The site on TsaE, a tRNA threonylcarbamoyladenosine biosynthesis protein from Candidatus Uhrbacteria, mixes acidic and hydroxyl side chains with nonpolar ones across helices and adjoining loops. A binder has to cover the nonpolar surface without leaving the polar groups stripped of water and short of partners. The binder here is a nanobody (VHH), and a script selects its mutations. Every structure and outcome below comes from prediction, and no binding has been measured.

Target sequence: MISNSLEQTKQIAHEFASTLVGGDVVFLEGDLGAGKTTFVQGILEAFGYTEPVRSPTFSIMNMYAIVNHPTIERVIHLDFYRFETPEEIRSLGLEEMMEDKKNVFLIEWPEKGLEKESGIRYTKRIKFTALGDKTREIFF

Starting nanobody: EVQLVESGGGLVQAGGSLRLSCAASGSISNILAMGWYRQAPGKQRVVVASITTSGLIAYSNSVKGRFTISRDNAKNTVYLQMNSLKPEDTAVYYCWLHKYSGIYYWGQGTQVTVSS

Predicted structure:
């Protein structure tokens, strides 16, 4: 799908959010500024969250309570950009949270932790490609 | 202000079929998606299928290839064709409607019981 603006990226994210089920682990792949955090904002807006969303590059993890979805209760937004080893990702202890079918994980920079030893698996993958100044290709 | 009326539930033997319907009325502008979730006794709710206004469709893995969601835009009605039913499909099936504003509506549900 092609997006020519922040608002179009959010509209694509609204439609994607309608496909999410509890237990989903979504990998958001793409370069800096490719629209990943805007896409997360759009997903959260579809679940009724209207506050600004910031990438958790420095905080590692942001958790959002979802009260408007029939089956999803939490969105966990992660950013692996600053991680250098799979052991750092394993130390987060995400396995128990990922087995909870009320949780959805949105992971930016998953390739930083995709070495075979990290143990993190996706259920859905989205690829962001910058095609121009405001133009993005969003594939899923 | 959105009313959802489910129909088509019932008792069926394993291997059989049912077709659920959900008609939406009231304030039905700005619909993003419609779909179905189910809840079996003592279990958590699970999403079964969804269809967006643009025609994007998603299924849970447990029903993929057996269930088909479809929509009649003129009637604001979604359908769930359920084939090859199994006892584990026994649940109350709820229709839901999702608006671009982030608001969800759901109905009272319709019981589906699959006997072995």
């Amino acid at each position: 799908m092609i997006s020519n603006s922040l608002e179009q990226t959010k509209q694509i994210a609204h439609e994607f959010a309608s496909t999410l089920v509890g237990g989903d682990v979504v990998f958001l792949e793409g370069d800096l500024g490719a629209g990943k955090t805007t896409f997360v904002q759009g997903i959260l807006e579809a679940f009724g969250y209207t506050e600004p969303v910031r990438s958790p590059t420095f905080s590692i993890m942001n958790m959002y309570a979802i009260v408007n979805h029939p089956t999803i209760e939490r969105v966990i937004h992660l950013d692996f950009y600053r991680f250098e080893t799979p052991e750092e990702i394993r130390s987060l202890g995400l396995e128990e949270m990922m087995e909870d079918k009320k949780n959805v994980f949105l992971i930016e920079w998953p390739e930083k932790g995709l070495e075979k030893e990290s143990g993190i698996r996706y259920t859905k993958r989205i690829k962001f490609t910058a095609l121009g100044d405001k133009t993005r290709e969003i594939f899923f | 202000e959105v009313q959802l009326v489910e129909s088509g539930g019932g008792l069926v033997q394993a291997g059989g079929s049912l077709r659920l319907s959900c008609a939406a009325s009231g304030s039905i502008s700005n619909i993003l998606a419609m779909g179905w979730y189910r809840q079996a006794p003592g279990k958590q709710r699970v999403v079964v299928a969804s269809i967006t206004t643009s025609g994007l469709i998603a299924y849970s893995n447990s029903v993929k290839g057996r269930f088909t969601i479809s929509r009649d835009n003129a009637k604001n009605t979604v359908y769930l064709q359920m084939n090859s039913l199994k006892p584990e499909d026994t649940a109350v099936y709820y229709c839901w409607l999702h608006k671009y504003s982030g608001i969800y509506y759901w109905g009272q549900g319709t019981q589906v019981t699959v006997s072995s």

Residues are numbered sequentially along each chain, not by an antibody scheme. Mutations always belong to the binder, and each design is built on and compared with the incumbent, the best design up to that point.

In the starting model, CDR1 residue L32 rests against target H14 and E15. In CDR2, T52 and S54 hydrogen-bond to target E15, S50 bonds to the backbone of target S18, and L56 and A58 cover target T19. CDR3 residue H98 bridges two helices, bonding to target S18 and the backbone of target A46. The target loop containing P70 meets Y104 of CDR3 and framework residues Y37, R45 and V47.

With Y104R, the binder is predicted to bind less strongly than the incumbent, here the starting nanobody. The tyrosine lies against target H69 and P70, whereas the arginine variant cannot be placed reliably on the target. A flexible, charged chain is probably a poor substitute for a flat ring beside histidine and proline.

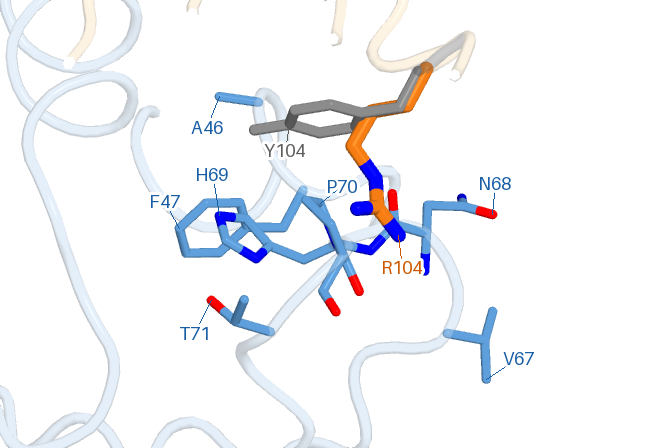
Y104R is overlaid on the earlier pose near target H69 and P70, with the old side chain in gray, the new one in orange and target residues in blue. In every panel, a dashed line is a polar contact in that particular model; some don't hold up in repeat predictions, and the text doesn't count them.

The Y104Q variant also performs worse than the incumbent in the prediction. Glutamine is neutral, yet it too leaves the complex without a well-defined arrangement. Positive charge alone therefore seems insufficient to explain the arginine result, and the shared loss of the ring against target H69 and P70 is the likelier cause.

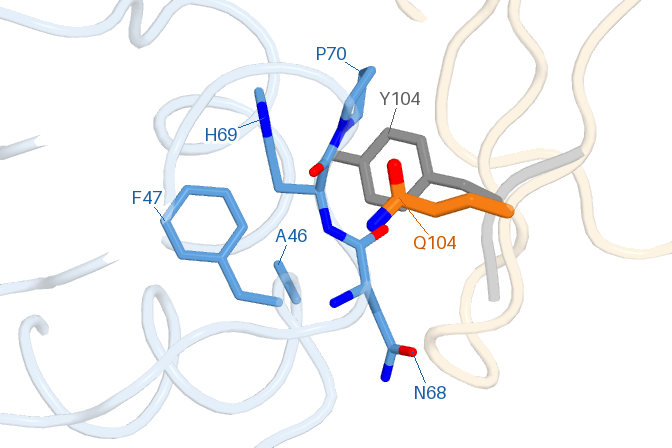
Y104Q is superimposed on the earlier pose beside target N68, H69 and P70.

The predicted affinity conferred by A33G+L56I+S101G far exceeds that of the incumbent. In CDR3, S101 has no stable contact, but G101 forms a backbone-to-backbone hydrogen bond with target A46. In CDR2, L56 lies against target E15 and T19, while I56 only grazes T19. Position 33 in CDR1 stays at the margin of target S18. Elsewhere, L32 reaches target A46, H98 settles against target S18 and the S54 backbone bonds to target E15, although S50 loses its hydrogen bond and A58 its contact with target T19.

Glycine's flexibility may let CDR3 bring its main chain closer to the target, but the three contributions cannot be separated. All three mutations are carried forward.

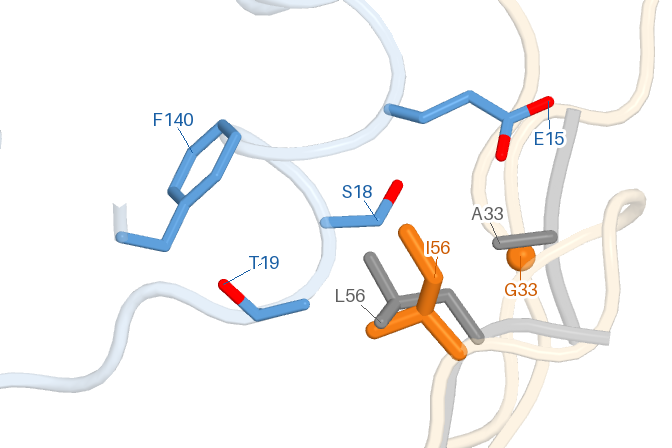
L56I and A33G are shown with target E15, S18, T19 and F140.

If this new incumbent receives Y100S+G102R+Y104F, it is expected to bind far less strongly. Before mutation, Y100 lies on target H14 and E45, the G102 backbone bonds to that of target A46, and Y104 covers target H69 and P70. Afterward, no dependable pose emerges. Phenylalanine preserves the ring at 104, so the lost ring at 100 or the added bulk at 102 may be responsible, but a role for the Y104 hydroxyl cannot be excluded.

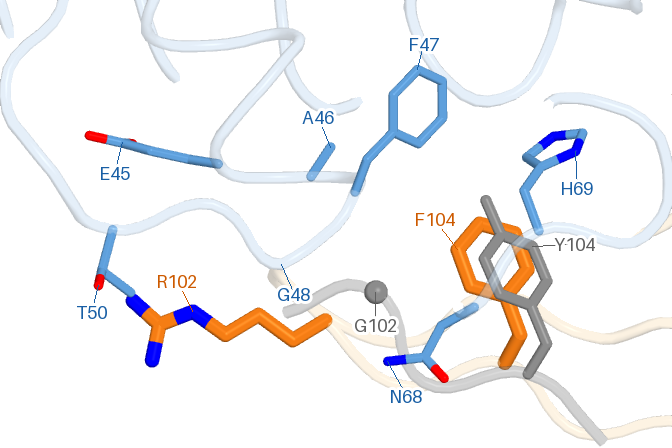
G102R and Y104F appear with target E45, A46, F47, N68 and H69.

The L32V+S54R+Y104L variant performs far worse than the incumbent in the model. R54 forms a salt bridge with target E15 in place of the serine's side-chain hydrogen bond, and it also reaches target M1. However, the shorter V32 only skims the helix, where L32 meets target H14 and A46, and L104 keeps target H69 but gives up P70. CDR2 gains contacts with target S18, T19 and F140, while CDR3 loses several, including the G101 bond to target A46. The salt bridge apparently cannot offset a looser fit of the other loops, though its own value is unresolved.

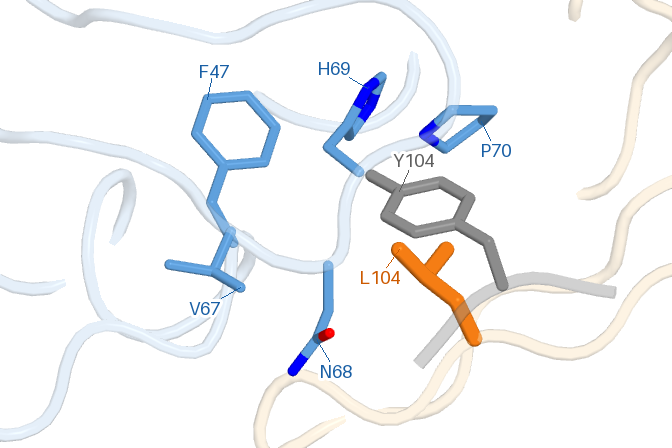
Y104L is shown beside target F47, N68, H69 and P70.

The computed affinity of T52Q+G102N+Y104D trails that of the incumbent by a wide margin. The mutations alter three contact points: T52 on target E15, G102 on the backbone of target A46, and Y104 on target H69 and P70. The variant has no trustworthy docking geometry. Each replacement can form hydrogen bonds, but none keeps the shape of the original, and the loss cannot be assigned to any one of them.

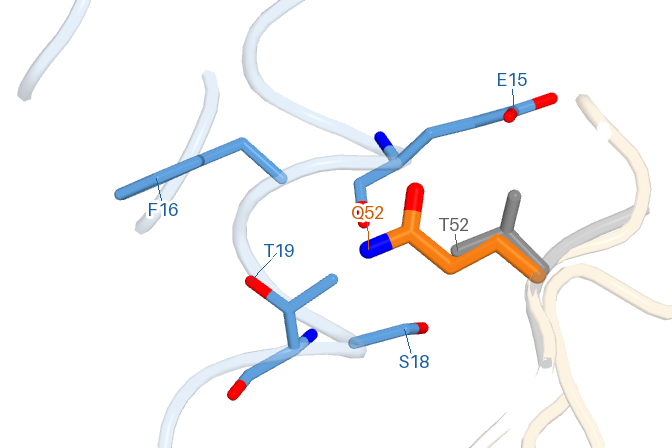
T52Q is laid over the earlier pose near target E15, S18 and T19.

Mutated by S54L, the binder is predicted to bind more strongly. Leucine gives up the serine's side-chain hydrogen bond to target E15, keeps the backbone bond, and nestles against target M1, I12 and E15. The T53 backbone now also bonds to target E15, and I56 contacts target M1 and E15. In this background, covering the neighboring nonpolar surface appears to repay the lost hydroxyl, perhaps because the main chain helps satisfy the carboxylate. S54L joins the incumbent.

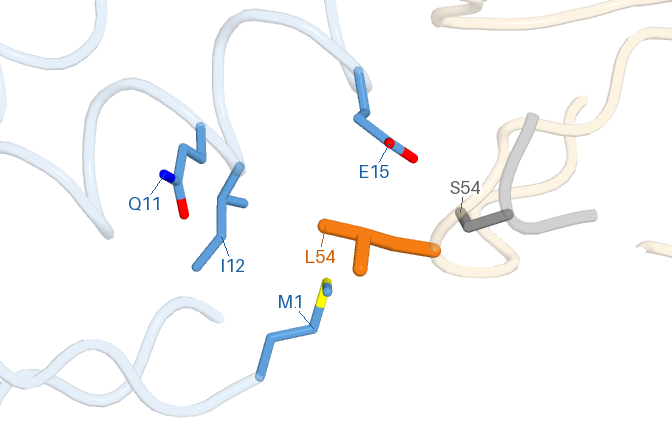
S54L is shown with target M1, Q11, I12 and E15.

Against the target, the T52Y variant is computed to perform far worse than the incumbent. T52 both presses against target E15 and hydrogen-bonds to it, whereas the tyrosine variant finds no convincing binding mode. Tyrosine also carries a hydroxyl, but much farther from the backbone. The position probably requires a compact residue that holds its donor close to the helix.

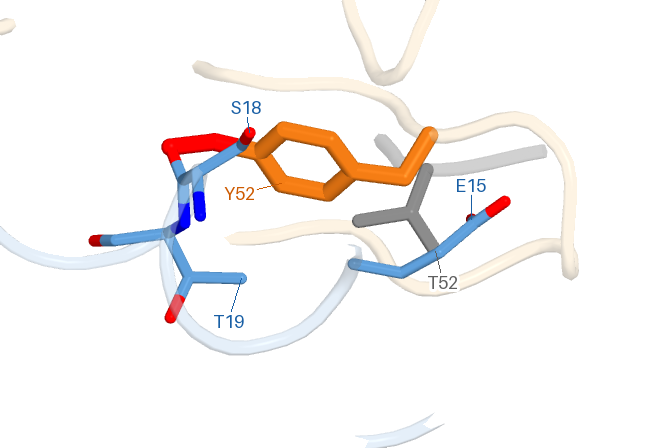
T52Y is shown near target E15, S18 and T19.

The affinity expected from H98V+K99Y+Y104V falls far below that of the incumbent. H98 bonds to target S18 and the A46 backbone while touching target F47, K99 is peripheral to target A46, and Y104 spans target N68, H69 and P70. With the mutations, the model cannot settle on a complex. Valine offers neither side-chain hydrogen bonds at 98 nor a broad face at 104, and either deficit could contribute. The effect of K99Y is unknown.

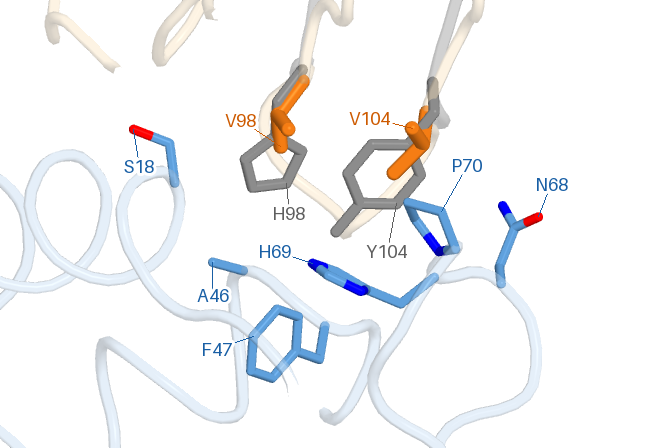
Y104V and H98V appear with target S18, A46, F47, N68, H69 and P70.

With S50T, the binder is expected to bind more strongly than the incumbent. In CDR2, S50 makes only glancing contact with target S18 and T19, while T50 sits snugly against both. Threonine keeps the hydroxyl and adds a methyl group, which plausibly fills a small gap against the helix. S50T is carried forward.

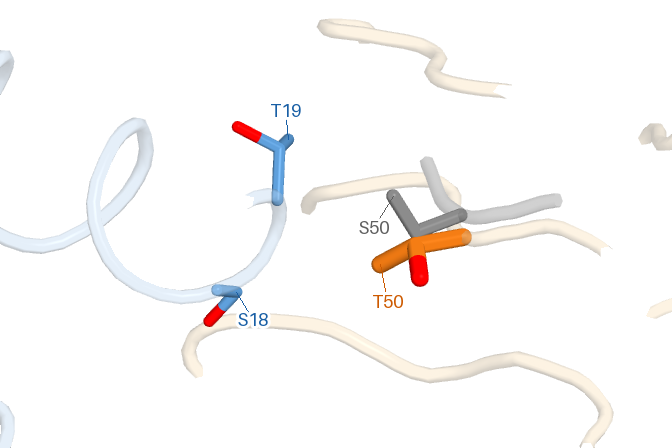
S50T is shown beside target S18 and T19.

The G102Y variant performs far worse than this incumbent in the prediction. Y102 retains the backbone bond to target A46 and adds contacts with target F47, G48, V67 and N68. L54 gains contact with target I12 and Y100 with target A46, while H98 loses target F47. These contacts do not explain so large a drop. The loop may need a conformation that only glycine adopts easily, or the ring may displace H98.

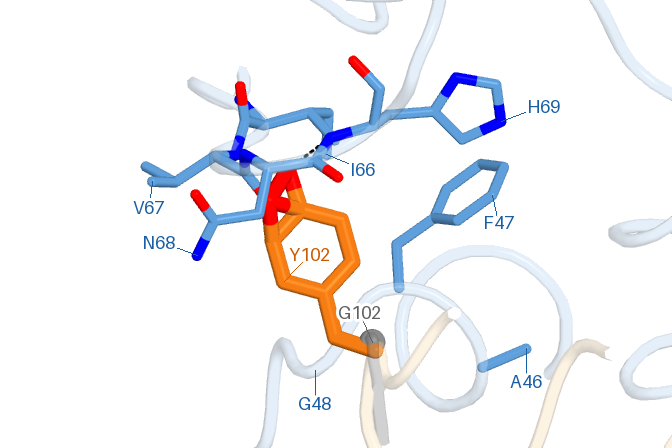
G102Y is shown among target A46, F47, G48, V67 and N68.

The modelled affinity of T52P+G55E+Y104S lags far behind that of the incumbent. P52 lies against target E15, S18 and T19 but cannot donate the threonine's hydrogen bond. Position 55 remains marginal, shifting from target E15 to M1, and S104 merely brushes the loop where Y104 covers target N68 and H69. T53 trades its backbone bond to target E15 for simple contact, T50 leaves target S18 as W96 reaches it, and L54 leaves target M1. Both poorer bonding to the glutamate and the missing ring may contribute.

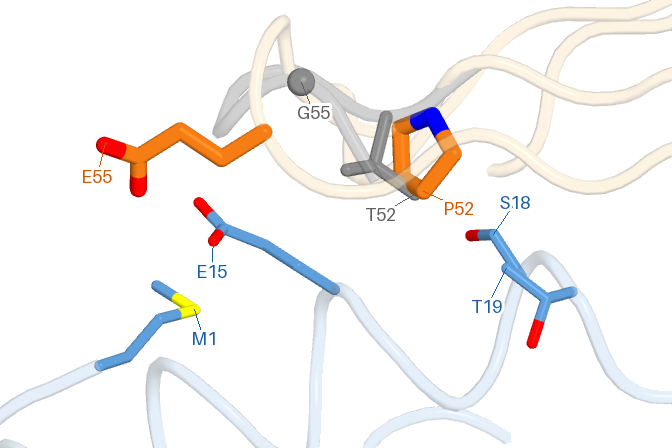
T52P and G55E are shown with target M1, E15, S18 and T19.

If the incumbent is mutated by T50I+Y100E+Y104E, it is predicted to bind far less strongly. I50 keeps the threonine's contacts with target S18 and T19. In contrast, E100 abandons target H14 and E45 and only approaches target Q11, while E104 hardly engages the target loop. W96 loses target P70, H98 loses target F47 and G101 loses its bond to target A46. The damage is concentrated in CDR3, which suggests that the glutamates are the main cause, possibly aided by repulsion from target E45. The isoleucine is not tested alone.

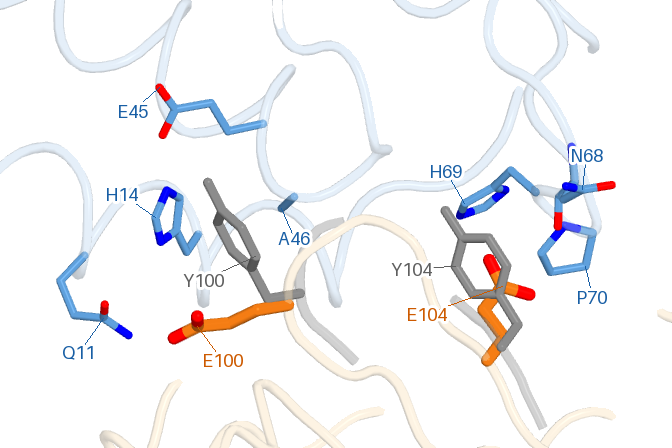
Y104E and Y100E appear with target Q11, H14, E45, N68, H69 and P70.

In the model, the Y104K variant performs far worse than the incumbent. The tyrosine rests on target N68 and H69, and lysine leaves the binder's placement uncertain. As with arginine and glutamine, a long polar chain seems unable to replace the aromatic face.

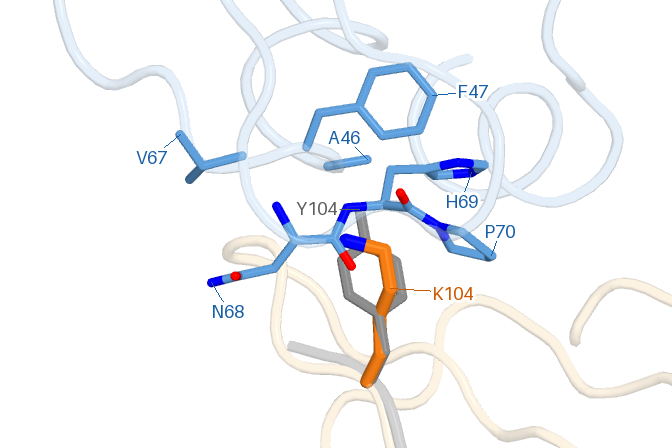
Y104K is overlaid on the earlier pose near target N68, H69 and P70.

The predicted affinity conferred by the reversion L54S roughly equals that of the incumbent. Serine keeps the backbone bond to target E15 and restores the side-chain bond, but gives up contact with target M1. The T53 bond to target E15 also disappears, as do the contacts of T50 with target S18 and I56 with target M1. With T50 present, polar bonding and nonpolar coverage at 54 appear to balance, so the earlier advantage of leucine may depend on context. The incumbent retains L54.

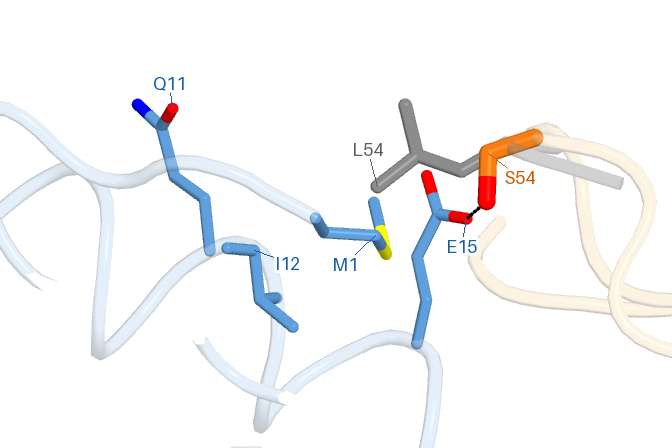
L54S is shown with target M1, Q11, I12 and E15.

The best design overall is A33G+S50T+S54L+L56I+S101G. It has a confidently modelled interface and is predicted to bind far more strongly than the starting nanobody.

Final sequence: EVQLVESGGGLVQAGGSLRLSCAASGSISNILGMGWYRQAPGKQRVVVATITTLGIIAYSNSVKGRFTISRDNAKNTVYLQMNSLKPEDTAVYYCWLHKYGGIYYWGQGTQVTVSS

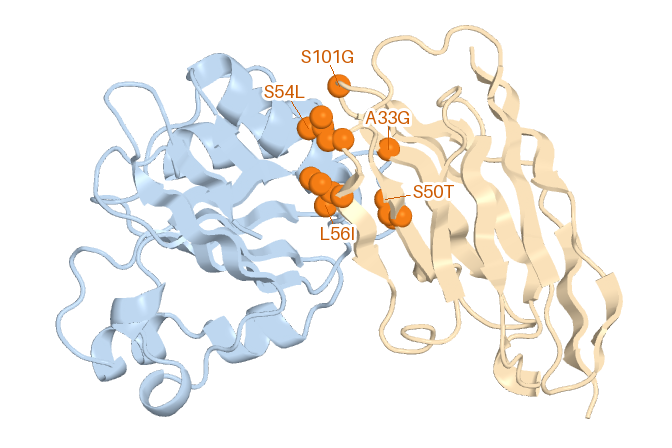
The final complex shows the target in pale blue, the binder in pale orange and the side chains that differ from the start as orange spheres.

For this target, the predictions favor a CDR2 that fits closely along the helix bearing target E15, S18 and T19. Binder position 52 suits a compact hydrogen-bond donor, supported by backbone bonds from 53 and 54, and threonine improves on serine at 50. Position 54 accepts either leucine against target M1 or serine bonded to target E15. I56 covers the surface from target M1 to F140, although its benefit, like that of G33 and G101, is seen only in combination.

In CDR3, the models favor glycines at 101 and 102, whose backbones bond to target A46, and tyrosine at 104 against the loop around target H69. They also support keeping H98 between target S18 and A46, and Y100 and CDR1 residue L32 on target H14, though these are changed only alongside other residues. Y37, W96 and W106 complete the interface around target P70. The clearest features to avoid are large rings at 52 or 102 and flexible polar or charged chains at 104. Extra contacts or a new salt bridge do not by themselves ensure stronger predicted binding.